Interviewer: The target is a Rhodobacterales dihydrodipicolinate reductase: MKLSGFLKALAVGITLTVPAMAQQVGRITSEEVFRAYALNRLWLADGGQVEIFADGRLRADWGGRILNAQWQWDAQRQMMCREGDFDGAARPYECQIISLTETGMSISRFEGRGPTFRFVEAVE

The starting binder is a nanobody, numbered sequentially along its chain: QVQLVESGGGSAQPGGSLRLSCAVSGSGVKIYPIGWFRQAPGKQRELVARISVADGSTNYADSVKGRFTISRDNGWNTVYLQSNSLKPEDSAVYYCNVIGWDYILGKLIVYWGQGTQVTVSS

Predicted starting complex, target first:
């Protein structure tokens, strides 16, 4: 959960405990960056894929089960939030941390308290 | 910070070609993806092409696949968009952009050029 506490505990030249030299993964904290990076592209993960559209739609396919949602950016939380239907069942409103990674994008559910899904952009 | 200078826009006939260039300069920012966007009057800005920093792979909007090619010269920090078989619907202001980590602000920032007009006669 709290990487910051872990890093503070490592202030004494114990780089040996810094996880993987802390990748240059940057959290996306503005709507402008989110829109420039994530929208209208097909993102691939193990077992699924997601598209996030400029018109506010979000569609994911997890092993044939379809999430159809509406998303919006929450500037105070600095998160993407979405609500919709997953395979016929309500998928409640949920805000998620979006990060740029060296290989693509990651999404951390439940305001970062839940699982993290890592995506690469589908290539031609 | 980051400066982006587009060039190569102009007028073309249907079926013609234009080569757009984006010179990227600056300091204090770690650059990640580089892309081309376009915006026609009354429309939202849309991604045209992007090149991945991680492995050099490219991605294109469906509307330009097979006609446009993005490339870059890593030694000079210049990105190109070779735009072939132009159509009137390709008319727009074309922007290059960079998403980078700004070391002073401590966050990801998107930087945009001023844009270059492409006009394809109907």
């Amino acid at each position: 959960m709290k990487l910051s506490g872990f890093l503070k505990a490592l202030a004494v030249g114990i780089t040996l405990t810094v996880p993987a030299m802390a990748q240059q993964v940057g959290r996306i904290t503005s709507e402008e960056v989110f829109r420039a990076y994530a929208l209208n592209r097909l993102w691939l993960a193990d077992g699924g894929q997601v598209e996030i559209f400029a018109d506010g739609r979000l569609r994911a396919d997890w092993g044939g089960r379809i999430l159809n949602a509406q998303w919006q950016w929450d500037a105070q939380r600095q998160m993407m939030c979405r609500e919709g239907d997953f395979d016929g069942a309500a998928r409640p409103y949920e805000c998620q941390i979006i990060s740029l990674t060296e290989t693509g994008m990651s999404i951390s559910r439940f305001e970062g308290r839940g699982p993290t899904f890592r995506f690469v952009e589908a290539v031609e | 910070q980051v400066q982006l200078v587009e060039s190569g826009g102009g007028s073309a006939q249907p079926g013609g070609s234009l080569r757009l260039s984006c010179a990227v300069s600056g300091s204090g920012v770690k650059i990640y993806p580089i892309g081309w966007f376009r915006q026609a009057p009354g429309k939202q800005r849309e991604l045209v092409a992007r090149i991945s920093v991680a492995d050099g792979s490219t991605n294109y909007a469906d509307s330009v696949k097979g006609r446009f090619t993005i490339s870059r010269d890593n030694g000079w920090n210049t990105v190109y968009l070779q735009s072939n078989s132009l159509k009137p619907e390709d008319s727009a202001v074309y922007y290059c952009n960079v998403i980078g980590w700004d070391y002073i602000l401590g966050k990801l920032i998107v930087y945009w050029g001023q844009g270059t007009q492409v006009t394809v006669s109907s």

Where do they meet?

Designer: Around a target helix carrying E32, V33, A36 and Y37. The binder's CDR3 lies against it and reaches target I28 and L100, while CDR2 faces the target's oppositely charged R41 and E121. All structures and binding outcomes here are computational estimates, and none has been measured.

Interviewer: Take P33→I/I104→P. Binder P33, in CDR1, rests on target Y37, while I104, in CDR3, has no steady contact. Is this variant predicted to improve on the start?

Designer: Yes, and it becomes the parent, the design we build on. I33 still rests on Y37, P104 makes no steady contact, and binder R50 loses a hydrogen bond to the target's A36 backbone. These contacts don't explain the gain.

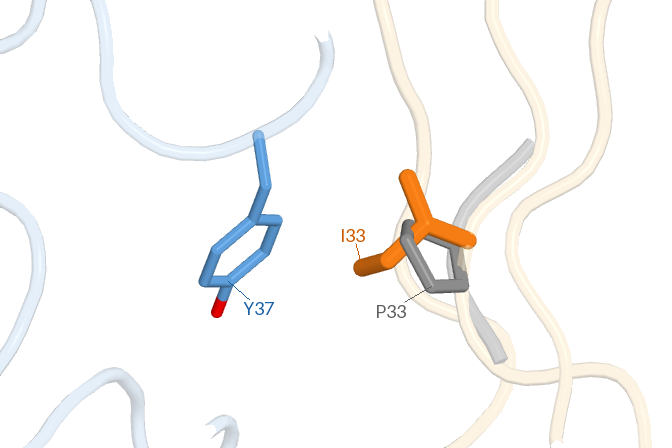
P33→I beside target Y37, with the old binder laid onto the new pose, the old side chain gray, the new one orange and target residues blue. In every panel, a dashed line is a polar contact in that particular model; the description keeps to bonds found in a majority of the models.

Interviewer: In CDR3, K107 grazes target T29 and I109 grazes target V33. True or false: K107→Y/I109→R weakens predicted binding.

Designer: True. Both replacements still only brush those residues. Arginine may be a poor neighbor for a hydrophobic valine, but either substitution could be responsible.

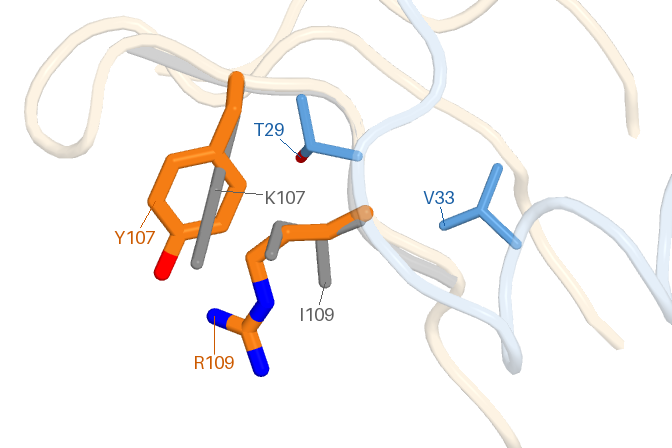
K107→Y/I109→R with target T29 and V33.

Interviewer: Next is I31→L/R50→N. I31, in CDR1, has no steady contact. R50, in CDR2, lies against target Y37 and R41, hydrogen-bonds to Y37's backbone and forms a salt bridge with E121. Does modelled affinity fall?

Designer: Yes, sharply. L31 stays uninvolved and N50 just grazes R41. The pose shifts, and binder L47 and N59 lose contacts with R41. Short, neutral asparagine probably cannot replace arginine's reach and charge, though it isn't tested alone.

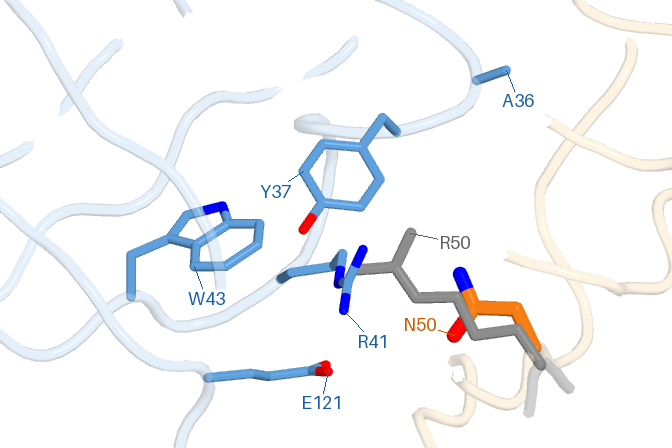
R50→N with target A36, Y37, R41, W43 and E121.

Interviewer: G28→N/I33→P changes a CDR1 glycine with no steady contact and restores proline where I33 meets target Y37. Is that a predicted improvement?

Designer: No, a large step backward. P33 touches target Y37 and L100, binder K30 gains a salt bridge to target E102, and N28 has no steady contact, so the contacts don't account for it. Losing glycine and adding proline could both restrict the loop's shape.

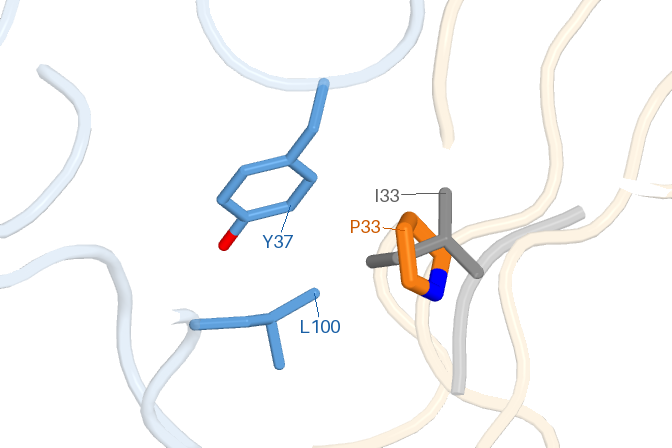
I33→P with target Y37 and L100.

Interviewer: K107→Q replaces just the lysine that skims target T29. True or false: the computed binding weakens.

Designer: False, it strengthens, and this is the new parent. Q107 hydrogen-bonds to T29. A neutral amide, able to donate or accept, seems to suit that threonine.

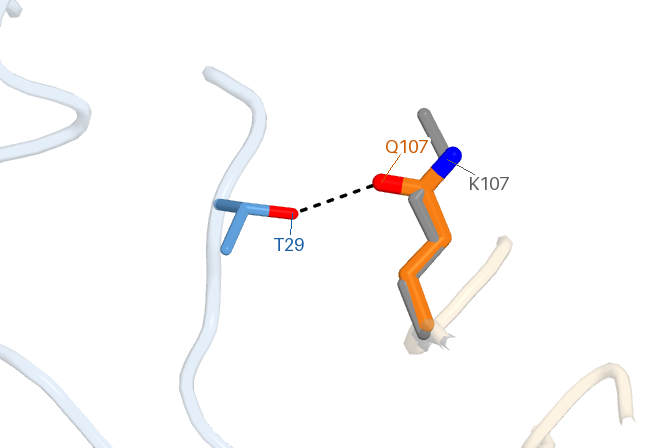
K107→Q with target T29.

Interviewer: In this parent, CDR2's N59 touches and hydrogen-bonds to target E121. Does N59→D reduce expected affinity?

Designer: Yes. D59 forms a salt bridge with target R41, but also sits close to the negative E121. The repulsion and lost hydrogen bond plausibly outweigh the new pairing.

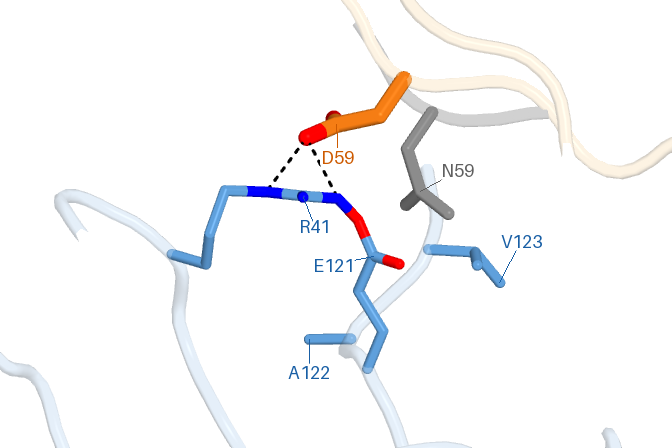
N59→D with target R41, E121, A122 and V123.

Interviewer: In CDR3, I99 covers target A36 and Y37, and V110 covers E32, V33 and A36. Is I99→N/V110→G predicted to beat the parent?

Designer: No, it does far worse, and no reliable pose emerges. Making one side chain polar and removing the other probably strips the helix of its hydrophobic cover.

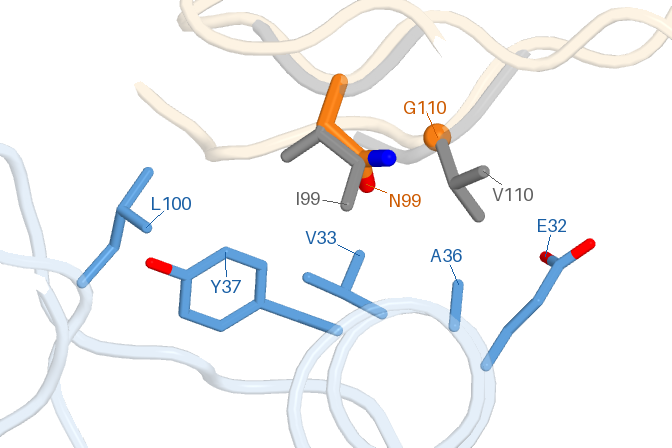
I99→N/V110→G laid onto the parent's pose, with target E32, V33, A36, Y37 and L100.

Interviewer: Neither S52 nor T58, in CDR2, has a steady contact. True or false: S52→R/T58→N makes a weaker binder in the model.

Designer: False, it is predicted to be stronger, and becomes the parent. R52 hydrogen-bonds to target Y37, lies against T103 and forms a salt bridge with E121. Binder R50 regains its bond to the A36 backbone. N58 makes no steady contact, so arginine's reach is the likelier explanation, though the two come together.

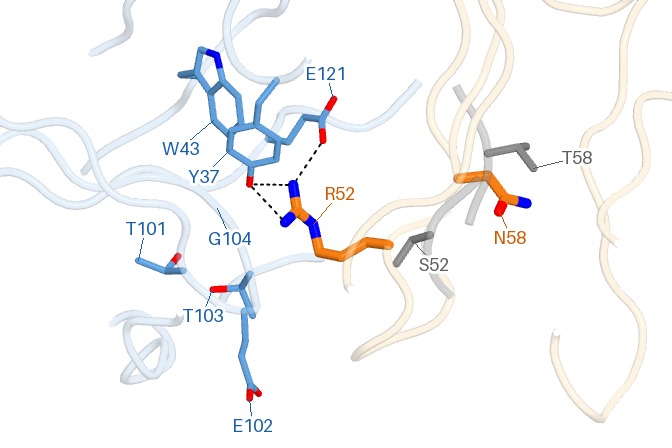
S52→R/T58→N with target Y37, W43, T101, E102, T103, G104 and E121.

Interviewer: Binder I99 sits on target A36 and Y37, and Q107 bonds to T29. Does I99→L/Q107→N lower predicted affinity?

Designer: Yes. N107 keeps the hydrogen bond, while L99 keeps Y37 but loses A36. That suggests leucine's different branching fits the helix less well, although the shorter amide may contribute.

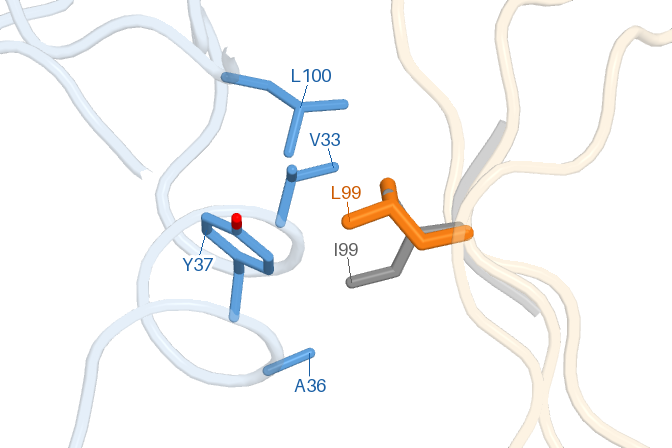
I99→L with target V33, A36, Y37 and L100.

Interviewer: Binder N58 has no steady contact, and N97, in CDR3, brushes target A36. Is N58→F/N97→I a computed improvement?

Designer: No, it is roughly equal, so the parent stays. F58 grazes target V123 and E124, binder S57 meets V123, and I97 has no steady contact. Such peripheral changes seem to matter little.

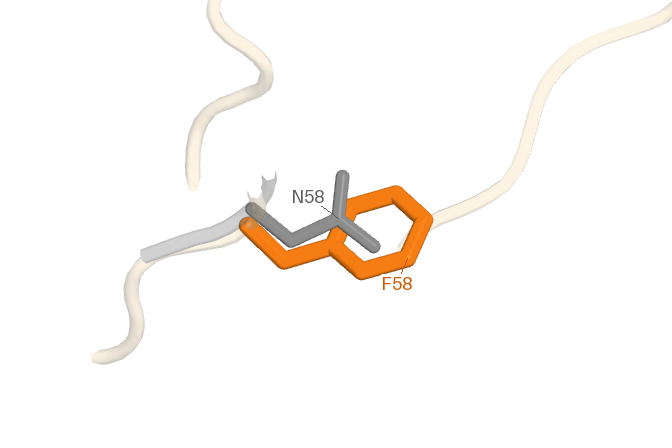
N58→F, with no target residue close enough to be drawn.

Interviewer: Binder N59 now hydrogen-bonds to target R41 and rests on E121. True or false: N59→I weakens modelled binding.

Designer: False; it barely shifts, and the parent stays. I59 lies against both residues, perhaps trading the hydrogen bond for contact with their carbon chains. So aspartate's trouble was more likely its charge.

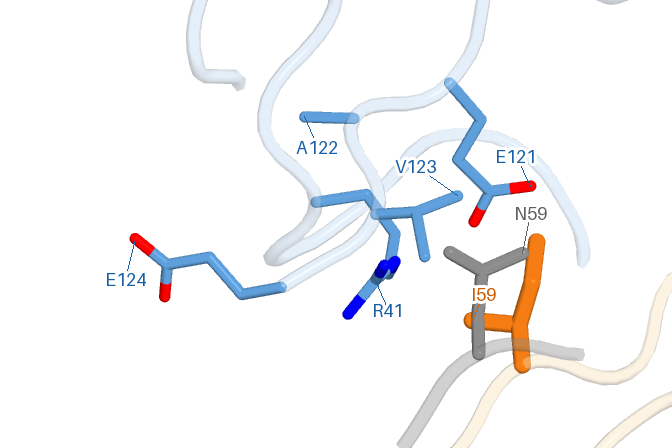
N59→I with target R41, E121, A122, V123 and E124.

Interviewer: Binder R50 bonds to the target's A36 and Y37 backbone and pairs with E121. L108, in CDR3, nestles against target G26, I28 and L100. Does R50→Q/L108→H reduce expected affinity?

Designer: Yes, greatly. Q50 bonds to the A36 backbone and R41 but loses Y37 and the salt bridge. H108 swaps I28 for V33, and binder L47, N59 and W101 lose contacts too. Both the missing charge and a polar ring on a hydrophobic patch could hurt.

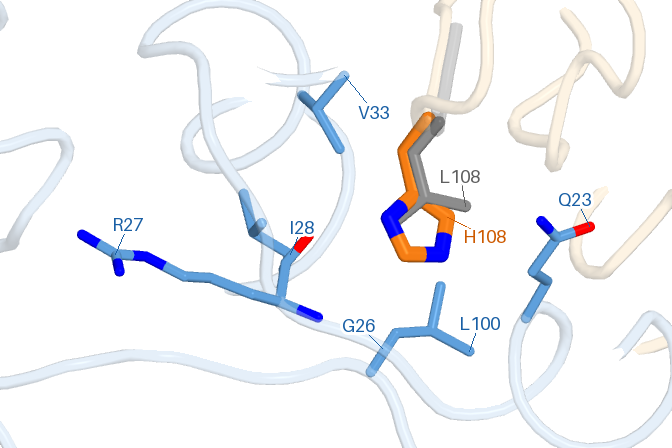
L108→H with target Q23, G26, R27, I28, V33 and L100, the old binder laid onto the new pose.

Interviewer: CDR1's Y32 touches target V25, L100 and E102, and binder I109 skims V33. Is Y32→P/I109→M predicted to improve on the parent?

Designer: No, it comes out about level and isn't kept. P32 retains V25 and L100, and M109 still skims V33. Binder W101 gains contact with V25, while N59 and Q107 lose their hydrogen bonds. The aromatic ring appears dispensable here.

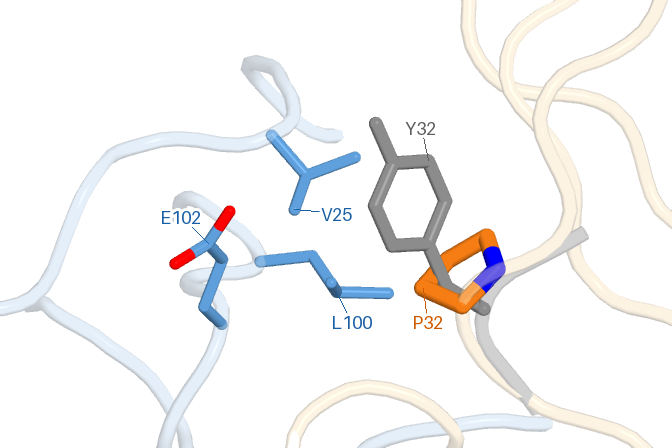
Y32→P with target V25, L100 and E102.

Interviewer: I99→V removes one carbon from the side chain on target A36 and Y37. True or false: predicted binding weakens.

Designer: True, and by a lot. V99 only grazes target V33, A36 and L100, and loses Y37. Valine seems too short to fill the space, and with no accompanying substitution, the loss belongs to this position.

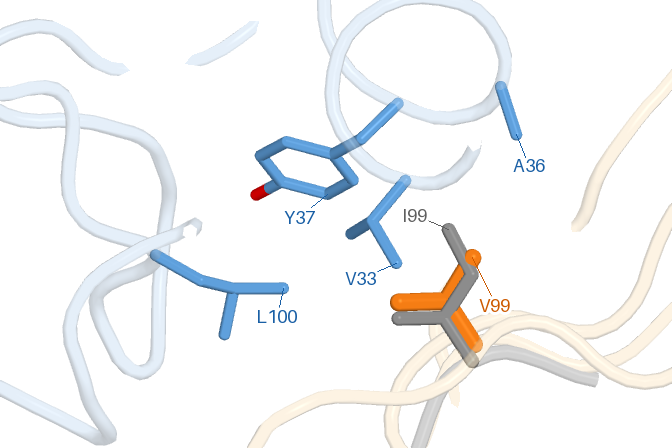
I99→V with target V33, A36, Y37 and L100.

Interviewer: Binder R52 engages target Y37, T103 and E121. Does R52→E reduce computed affinity?

Designer: Yes, steeply. E52 pairs with target R41 but gives up all three contacts. Binder R50 loses both backbone hydrogen bonds, and L47 leaves R41. Reversing the charge near E121 apparently unsettles the surrounding network.

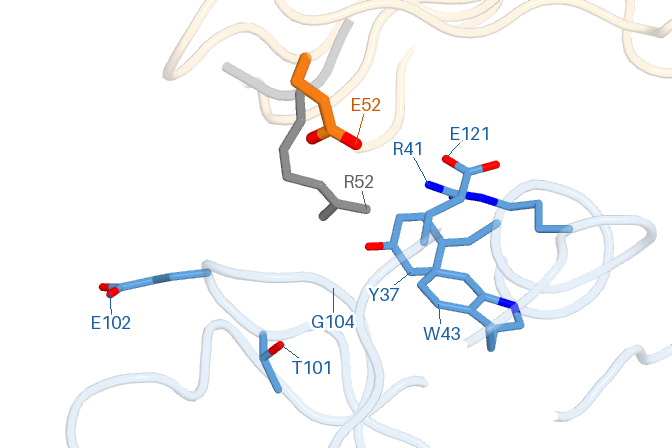
R52→E with target Y37, R41, W43, T101, E102, G104 and E121.

Interviewer: Which design is best overall?

Designer: The one carrying P33→I/S52→R/T58→N/I104→P/K107→Q. It is predicted to bind far better than the start, with a confidently modelled interface: QVQLVESGGGSAQPGGSLRLSCAVSGSGVKIYIIGWFRQAPGKQRELVARIRVADGSNNYADSVKGRFTISRDNGWNTVYLQSNSLKPEDSAVYYCNVIGWDYPLGQLIVYWGQGTQVTVSS

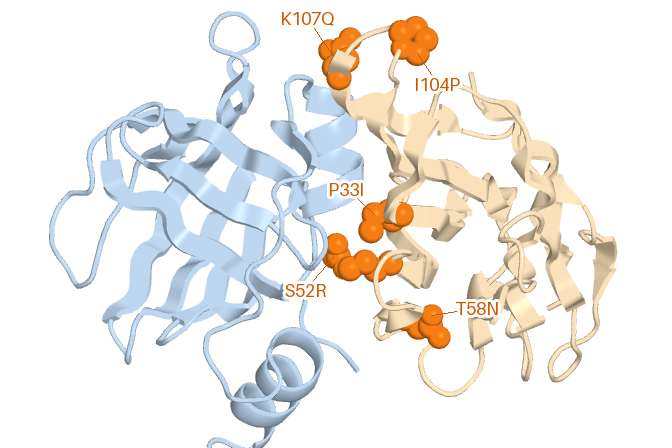
The final complex, with the target pale blue, the binder pale orange and side chains that differ from the start as orange spheres.

Interviewer: What does this target want from a binder?

Designer: The predictions favor close hydrophobic cover on its helix, above all isoleucine at binder position 99. They also support keeping I33, V110 and L108 against target Y37, V33 and I28 respectively, though those were changed only in pairs. They favor arginines at binder 50 and 52, reaching target Y37 and E121, and glutamine at 107 for T29. Binder 59 accepts asparagine or isoleucine, and 32, 58 and 97 look tolerant.

They argue against shortening residue 99, replacing R50 with an amide, or putting an acid at binder 52 or 59. At both sites, a new salt bridge to target R41 comes with weaker predicted binding, probably because E121 is so close.